The target is a bacterial beta-hydroxyacyl-ACP dehydratase, an enzyme of fatty acid synthesis. Its site combines an exposed strand edge, part of a helix and neighbouring loops.

Target sequence: MRYLLVDRVVEWKANESIKGVKNVALSEDFLEHHFPKNPIMPGALLLEALVQLAGWLEAASSKFENWFLLKQVSRGMFYGFTYPGDSVELEVQRKPGDSPANRSFSGICAVAGKRKITAEFEGDVVSLAELENVDDQKRLFQFLTRSGFLK

Starting 91-residue minibinder: GKSLAELMLELARKIARAAGIEVDIDDPDAPPVFEVEWSAEDYPLKLRALHIIELFADYRKNAGKLSPEEQEKIREAYERTKAFRAELEAQ

Folding the sequences together gives this model.
């Protein structure tokens, strides 16, 4: 995972759903075709944020044994633009009818209640240990949820 | 002749067609709407295409607010994007 695209996990339900936040800052490192005086958070990166959030759901649900790797976006809808200063609400739900080796999800990005992205996507369940240091990912998830310290 | 904004929208529509992106970007006052269906193999190139379409569609709202230096940077991006379209169509 090259970038952390989810800034906070605000709730999650094992094998069901996960909600997060992406606070959009000036992200000049993301923009290949940055235009002066009108920086846009790319919709493509918000789609990647939903996919990463699905990975967090799979990891948390499997006690950090597994991760999710995207295979296909079966439908992606983009409704306008997101800008620096926006707080993007992210939500991913696991769809029924999948298998032990496969996952399907639906996802939504919204800013101030206005829909920006909806997505349907699927892919493979893989071993987390083959991709990342498992203890590092557990610590990062505790940080994202901030729940490991405060109750 | 056509304005740079018009040329950019024409190029964005051609890129959308090549990338399999259904677009509704005709109304400058409406939020743009895009629809995609992609495999992971196509994902990096087609995500770049989507980003370009978003930027070009948004340029129309801001074209009158740019300095001459900024306008030249936009024209250079337009020229680079013609090369990208050729790359996209070659796959």
């Amino acid at each position: 995972m090259r970038y952390l695209l989810v800034d906070r996990v605000v709730e999650w339900k094992a094998n069901e759903s996960i909600k997060g936040v992406k606070n959009v800052a000036l992200s000049e490192d993301f923009l290949e075709h940055h235009f002066p005086k009108n920086p846009i958070m790319p919709g493509a990166l918000l789609l990647e944020a939903l996919v990463q959030l699905a990975g967090w759901l799979e990891a948390a649900s499997s006690k950090f044994e597994n991760w999710f790797l995207l295979k296909q976006v079966s439908r992606g809808m983009f409704y306008g633009f997101t800008y620096p200063g926006d707080s993007v609400e992210l939500e991913v739900q696991r769809k029924p009818g999948d298998s032990p080796a496969n996952r399907s999800f639906s996802g939504i990005c919204a800013v101030a209640g206005k829909r920006k992205i909806t997505a349907e996507f699927e892919g493979d369940v893989v071993s987390l240990a083959e991709l990342e240091n498992v203890d590092d990912q557990k610590r990062l998830f505790q940080f994202l949820t901030r729940s490991g310290f405060l109750k | 002749g056509k304005s740079l904004a018009e040329l950019m929208l024409e190029l964005a529509r051609k890129i959308a067609r090549a990338a399999g992106i259904e677009v509704d970007i005709d109304d400058p006052d409406a939020p743009p709407v895009f629809e995609v269906e992609w495999s992971a193999e196509d994902y990096p190139l087609k995500l770049r295409a989507l980003h370009i379409i978003e930027l070009f569609a948004d340029y129309r709202k801001n074209a009158g607010k740019l300095s001459p230096e900024e306008q030249e940077k936009i024209r250079e991006a337009y020229e680079r994007t013609k090369a990208f379209r050729a790359e996209l169509e070659a796959q």

The binder's second strand pairs with the target's edge, between target Val73 and Gly80. Its second helix lies against target Pro42, Ala44 and Phe78, and its third reaches the loop around target Phe35. All structures and binding effects here are computed, not measured. Substitutions are made in the best binder so far, called the template.

## Trial 1

Q: Is the Tyr43Leu, Ile52Val, Glu54Asp variant predicted to at least match the template?

A: No, it falls short. In the template, Tyr43 rests on target Leu47, Glu48 and Leu70, Ile52 meets target His33, and Glu54 hydrogen-bonds to the backbone of target Gly43. The shorter replacements may not reach these partners, but the variant cannot be placed reliably.

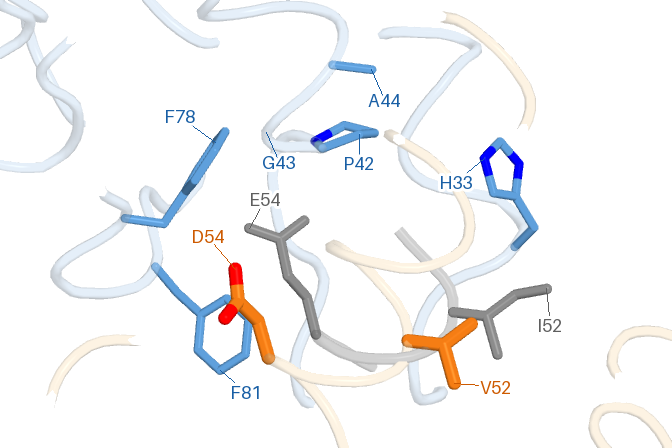
Glu54Asp and Ile52Val near target His33, Gly43 and Phe81, with old side chains gray, new ones orange and target residues blue. Only one of the repeated predictions is pictured each time, with dashes for its possible hydrogen bonds; the text goes by what most predictions agree on, which may be fewer bonds.

## Trial 2

Q: Do Phe34Asp, Val36Leu and Arg48Leu affect binding?

A: They seem to: predicted binding weakens. Binder Phe34 and Val36 cover target Phe78, and Arg48 forms a salt bridge with target Glu32. Putting a charge beside that ring while removing an ion pair is plausibly costly, though no dependable model shows it.

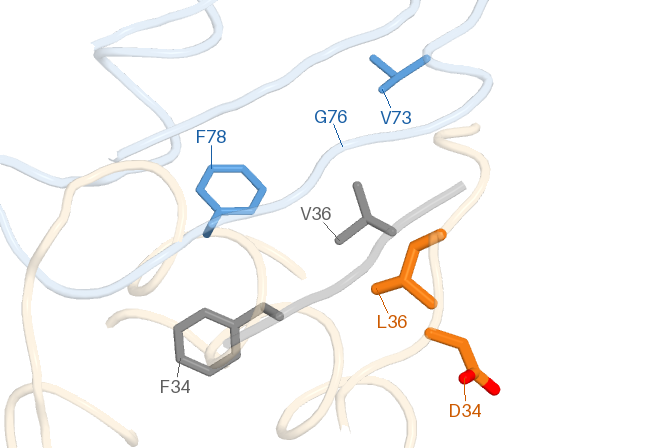
Val36Leu and Phe34Asp, overlaid on the template's pose, near target Val73, Gly76 and Phe78.

## Trial 3

Q: Is the Phe34Tyr, Leu50Tyr variant predicted to bind more strongly?

A: No, it appears to bind more weakly. Both original side chains press against target Phe78. Two tyrosines might crowd this spot or bury unpaired hydroxyls, but their placement is uncertain.

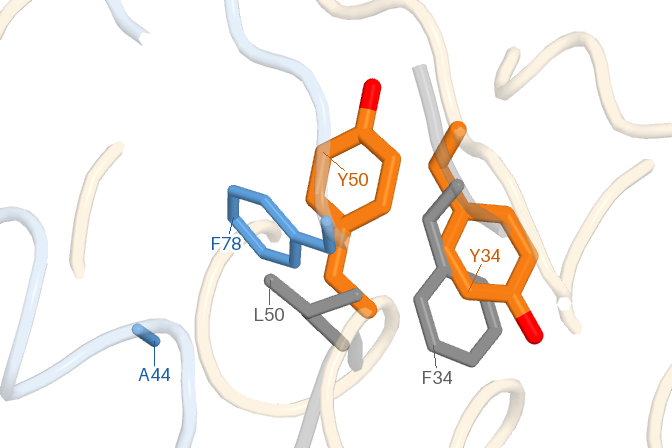
Phe34Tyr and Leu50Tyr beside target Ala44 and Phe78.

## Trial 4

Q: What do Tyr43Phe and Arg48Asn do to predicted affinity?

A: They lower it. Binder position 43 loses its hydroxyl near target Glu48, and neutral asparagine cannot replace the salt bridge to target Glu32. Either loss could matter, and the modelled complex is too uncertain to say.

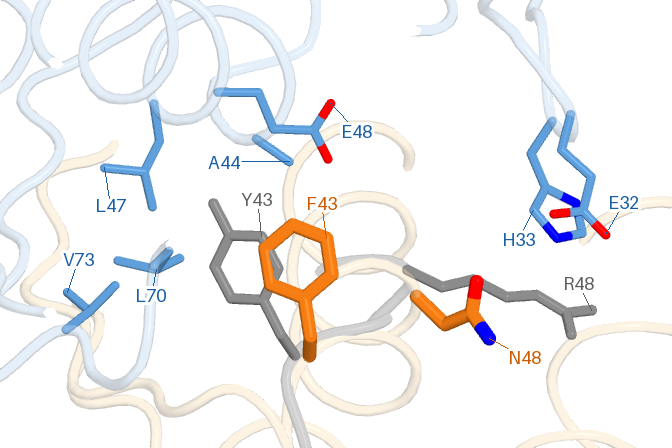
Tyr43Phe and Arg48Asn, overlaid on the template's pose, near target Glu32, Glu48 and Leu70.

## Trial 5

Q: Is predicted binding lower or higher after Glu35Arg and His51Ala?

A: Far higher, and this variant becomes the template. Glu35 had a salt bridge with target Arg75, whereas Arg35 lies against target Ser74. Ala51 keeps histidine's contact with target Pro42 and adds target Phe30.

The binder also shifts along the strand edge: its Pro32 now pairs with target Phe78 instead of Gly80, and its Phe34 with target Gly76. Removing histidine's bulk and the old salt bridge may permit this new seating, but their effects cannot be separated.

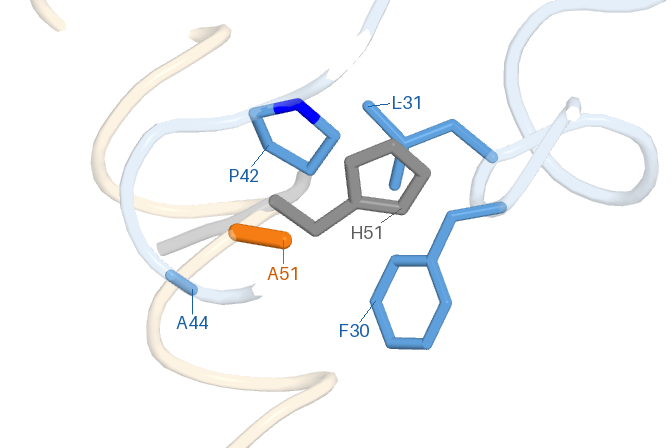
His51Ala among target Phe30, Leu31, Pro42 and Ala44.

## Trial 6

Q: Is the Phe34Leu, Glu37Gln variant predicted to have enhanced affinity?

A: No, greatly diminished. Leu34 keeps the backbone hydrogen bond but loses the ring's contacts with target Leu47 and Val73, and binder Trp38 and Leu50 also lose packing. Gln37 adds a hydrogen bond to target Gln72, apparently too little to offset the thinner hydrophobic cover.

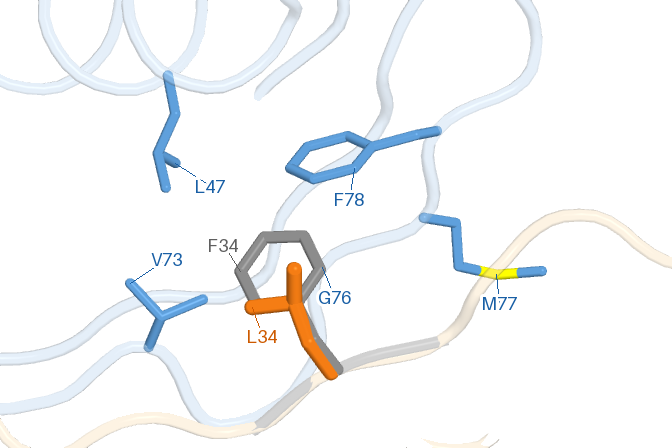
Phe34Leu beside target Leu47, Val73 and Phe78.

## Trial 7

Q: With the template as the bar, is the Pro32Val, Ile74Trp, Ala77Ile variant expected to clear it?

A: Yes, it surpasses it and becomes the template. Val32, well suited to a strand, preserves the pairing with target Phe78. Trp74 gives up isoleucine's contact with target Phe35, but Ile77 settles against that ring, which alanine only grazed. Binder Tyr43 also gains target Leu70, and binder Arg80 bonds to the backbone of target His33. No single substitution can claim the gain.

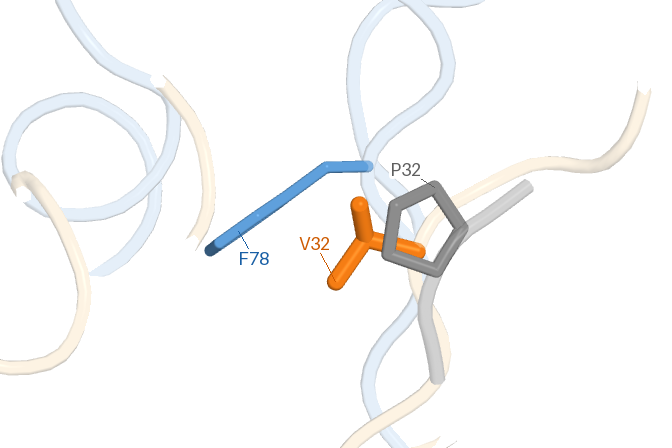
Pro32Val beside target Phe78.

## Trial 8

Q: Do Glu37Asp, Ala51Val and Thr81Ser change binding?

A: They seem to: predicted binding weakens sharply. In the template, Glu37 meets target Gln72, Ala51 sits on target Pro42, and Thr81 skims target His34. Branched valine may be too large for alanine's space, an inference without a trustworthy structure behind it.

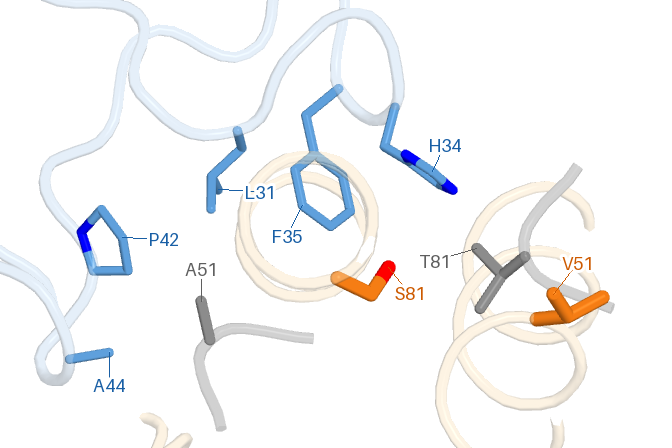
Ala51Val and Thr81Ser, overlaid on the template's pose, near target His34, Pro42 and Ala44.

## Trial 9

Q: Is the Val33Leu, Phe34Leu, Phe56Leu variant predicted to bind more tightly?

A: No, it appears weaker. Binder position 33 trades target Met77 for Arg75, Leu34 again misses target Leu47, and position 56 loses its faint touch on target Phe35. This second setback involving Phe34Leu suggests that the ring's reach matters.

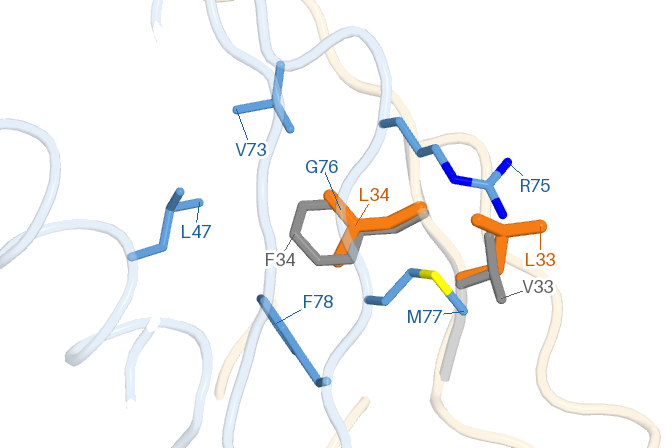
Phe34Leu and Val33Leu near target Leu47, Arg75, Met77 and Phe78.

## Trial 10

Q: What do Arg35Thr and Arg80His do to computed affinity?

A: They leave it about unchanged, so the template stays. Thr35 keeps the contact with target Ser74 and adds a hydrogen bond to its backbone, while His80 loses arginine's bonds to the backbone of target His33 and His34. These changes may cancel, or each may matter little.

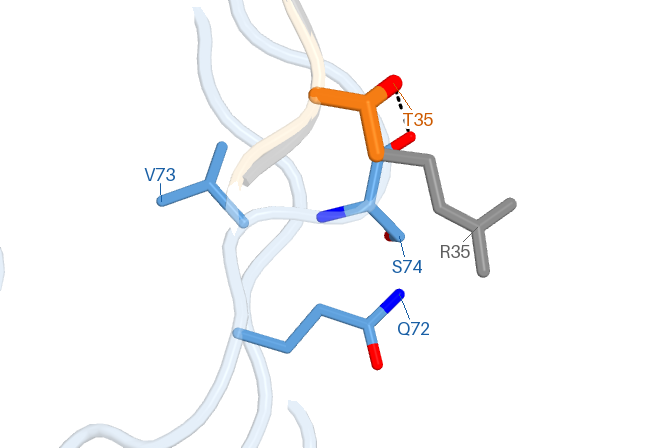
Arg35Thr beside target Gln72, Val73 and Ser74.

## Trial 11

Q: Is modelled binding lower or higher after Val33Glu and Glu54Tyr?

A: Lower. Glu33 adds a salt bridge to target Arg75, and Tyr54 bonds to the backbone of target Gly80 instead of Gly43. Binder Leu50 loses target Ala44 and Phe78, suggesting that the new ring disturbs nearby packing.

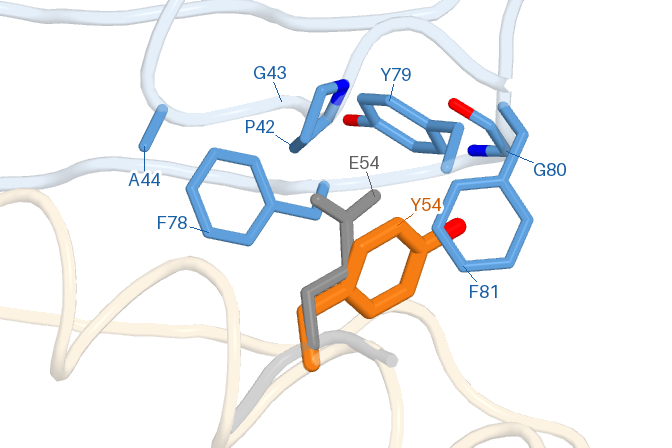
Glu54Tyr among target Gly43, Phe78, Gly80 and Phe81.

## Trial 12

Q: Does the Arg48Lys, Lys73Leu variant show enhanced predicted affinity?

A: No, it is comparable, and the template stays. Both original residues only brush the target. Lys48 now leans on target Phe30 and Leu73 on target Pro36, while binder Arg80 loses its bond to target His33, with no evident net benefit.

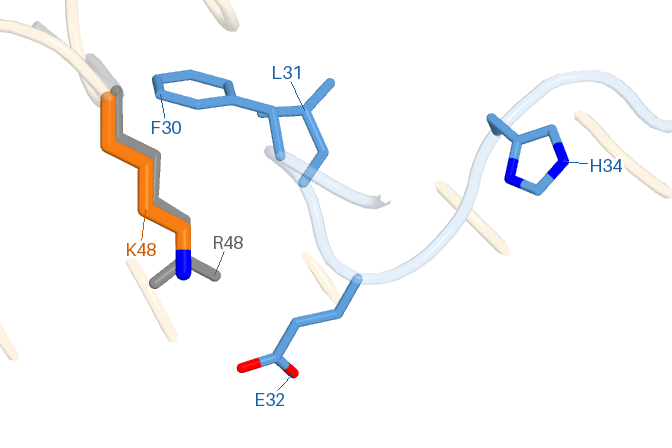
Arg48Lys near target Phe30, Glu32 and His34.

## Trial 13

Q: Is the Val32Asp, Lys73Trp variant expected to bind at least as well as the template?

A: No, it falls far short. Trp73 gains packing against target Lys37 and Asn38, but Asp32 loses valine's backbone bond and packing with target Phe78. Aspartate, charged and a poor strand former, may fray this end of the pairing.

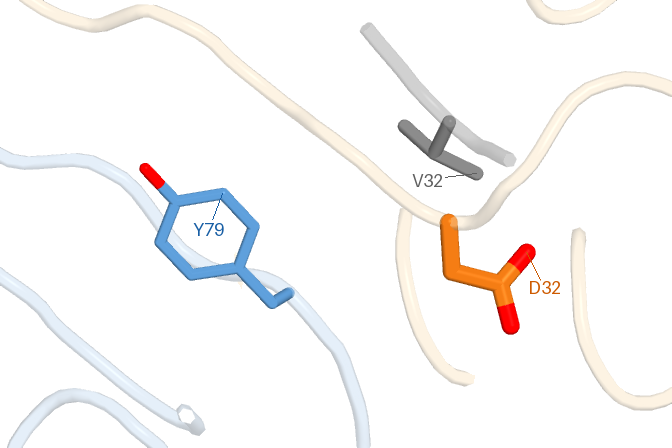
Val32Asp near target Tyr79, with the template overlaid on the new pose.

## Trial 14

Q: Do Leu47Tyr and Glu54Asn affect binding?

A: They seem to: predicted binding drops steeply. Binder Tyr47 keeps leucine's contact with target Ala44 and adds hydrogen bonds to target Ala44 and Glu48. Shorter, neutral Asn54 loses target Gly43 and Phe81, a loss that may outweigh those additions.

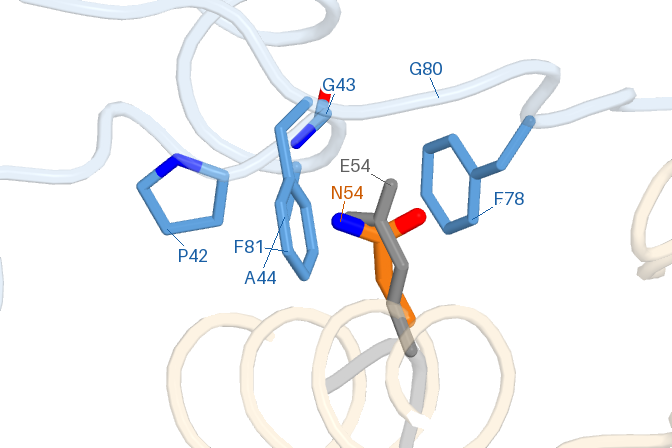
Glu54Asn among target Gly43, Phe78 and Phe81.

## Trial 15

Q: Is the Arg35Gln, Glu37Leu, Leu50Ile variant predicted to bind more strongly?

A: No, it appears much weaker. Gln35 only grazes target Ser74, and Leu37 loses target Gln72. Ile50 still meets target Ala44 and Phe78, but the binder shifts and its Ala51 leaves target Pro42, suggesting a poorer overall fit.

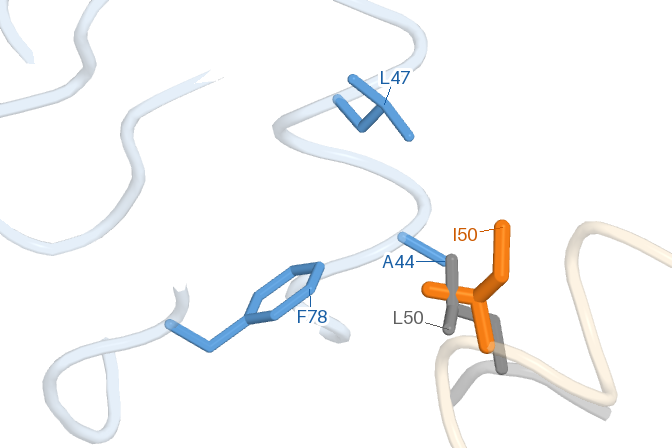
Leu50Ile beside target Ala44, Leu47 and Phe78.

## Trial 16

Q: What do Val36Leu and Ile77Phe do to expected affinity?

A: They lower it. Leu36 retains the pairing with target Val73, Phe77 spreads from target Phe35 onto His34 and Pro36, and binder Arg80 loses its bond to target His33. That bond also vanished harmlessly in trial 12, so the contacts leave this result unexplained.

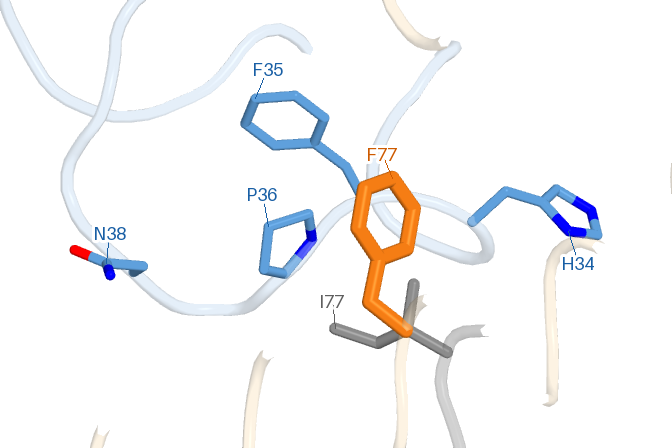
Ile77Phe against target His34, Phe35 and Pro36.

## Trial 17

Q: Is predicted binding lower or higher after Trp38Phe and Asn62Phe?

A: Higher, and this variant becomes the template. Phe38 holds on to target Leu70 and Lys71 but gives up target Gln72 and Val73. Asn62 had no lasting partner, whereas Phe62 meets target Phe35 and Phe81. This aromatic cluster is a plausible source of the gain, though neither substitution is tested alone.

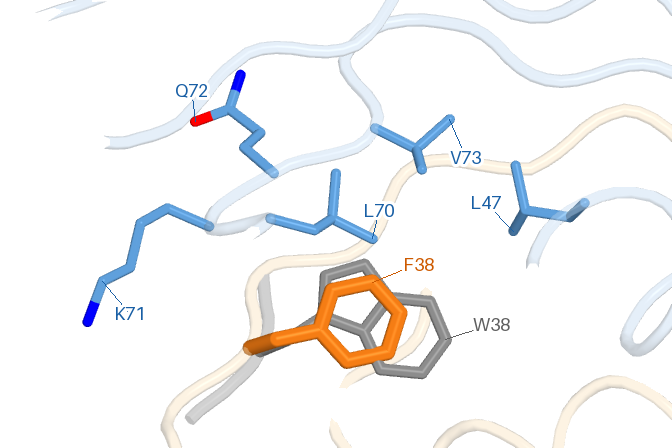
Trp38Phe beside target Leu70, Lys71, Gln72 and Val73.

## Trial 18

Q: Does the Glu37Gln, Glu54Trp variant show enhanced computed affinity?

A: No, diminished. Gln37 again hydrogen-bonds to target Gln72. Trp54 packs broadly, reaching target Ile117, but loses glutamate's hydrogen bond to target Gly43. Extra surface apparently cannot replace that polar anchor.

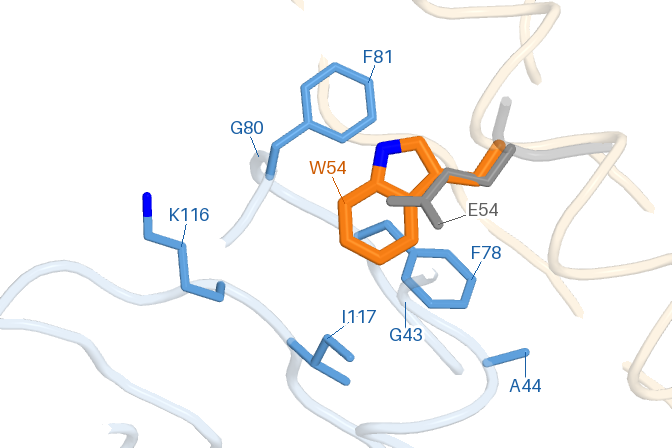
Glu54Trp among target Gly43, Phe78, Phe81 and Ile117.

## What the target wants

The best design carries Pro32Val, Glu35Arg, Trp38Phe, His51Ala, Asn62Phe, Ile74Trp and Ala77Ile. It is predicted to bind far better than the start, through a confidently modelled interface.

Final sequence: GKSLAELMLELARKIARAAGIEVDIDDPDAPVVFRVEFSAEDYPLKLRALAIIELFADYRKFAGKLSPEEQEKWREIYERTKAFRAELEAQ

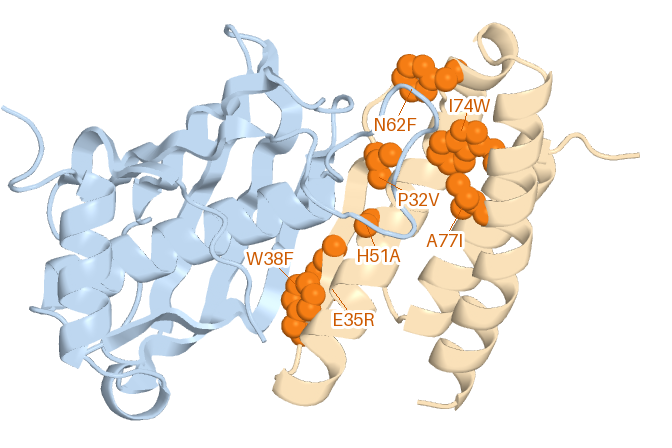
The final complex, with the target pale blue, the binder pale orange and side chains that differ from the start as orange spheres.

The predictions favor a binder strand whose positions 32, 34, 36 and 38 pair with the backbone of target Phe78, Gly76, Val73 and Lys71. They favor valine at 32 and 36, phenylalanine at 34 and an aromatic ring at 38, while 35 accepts arginine or threonine.

On the binder's second helix, they favor Tyr43 against target Glu48 and Leu70, Leu50 against target Ala44 and Phe78, and a small Ala51 over target Pro42. Binder Glu54 supplies a carboxylate to the backbone of target Gly43, and every variant replacing it fares worse. Aromatic binder residues cover the loops, with Phe62 on target Phe35 and Phe81, and Trp74, in the final model, on target Phe35 and Pro36.

The predictions disfavor aspartate at binder position 32, leucine at 34, added bulk at 51 and shorter or aromatic residues at 54. Because substitutions always come in groups, these preferences are inferences, but added contacts repeatedly fail to help when backbone bonds or central hydrophobic packing are lost.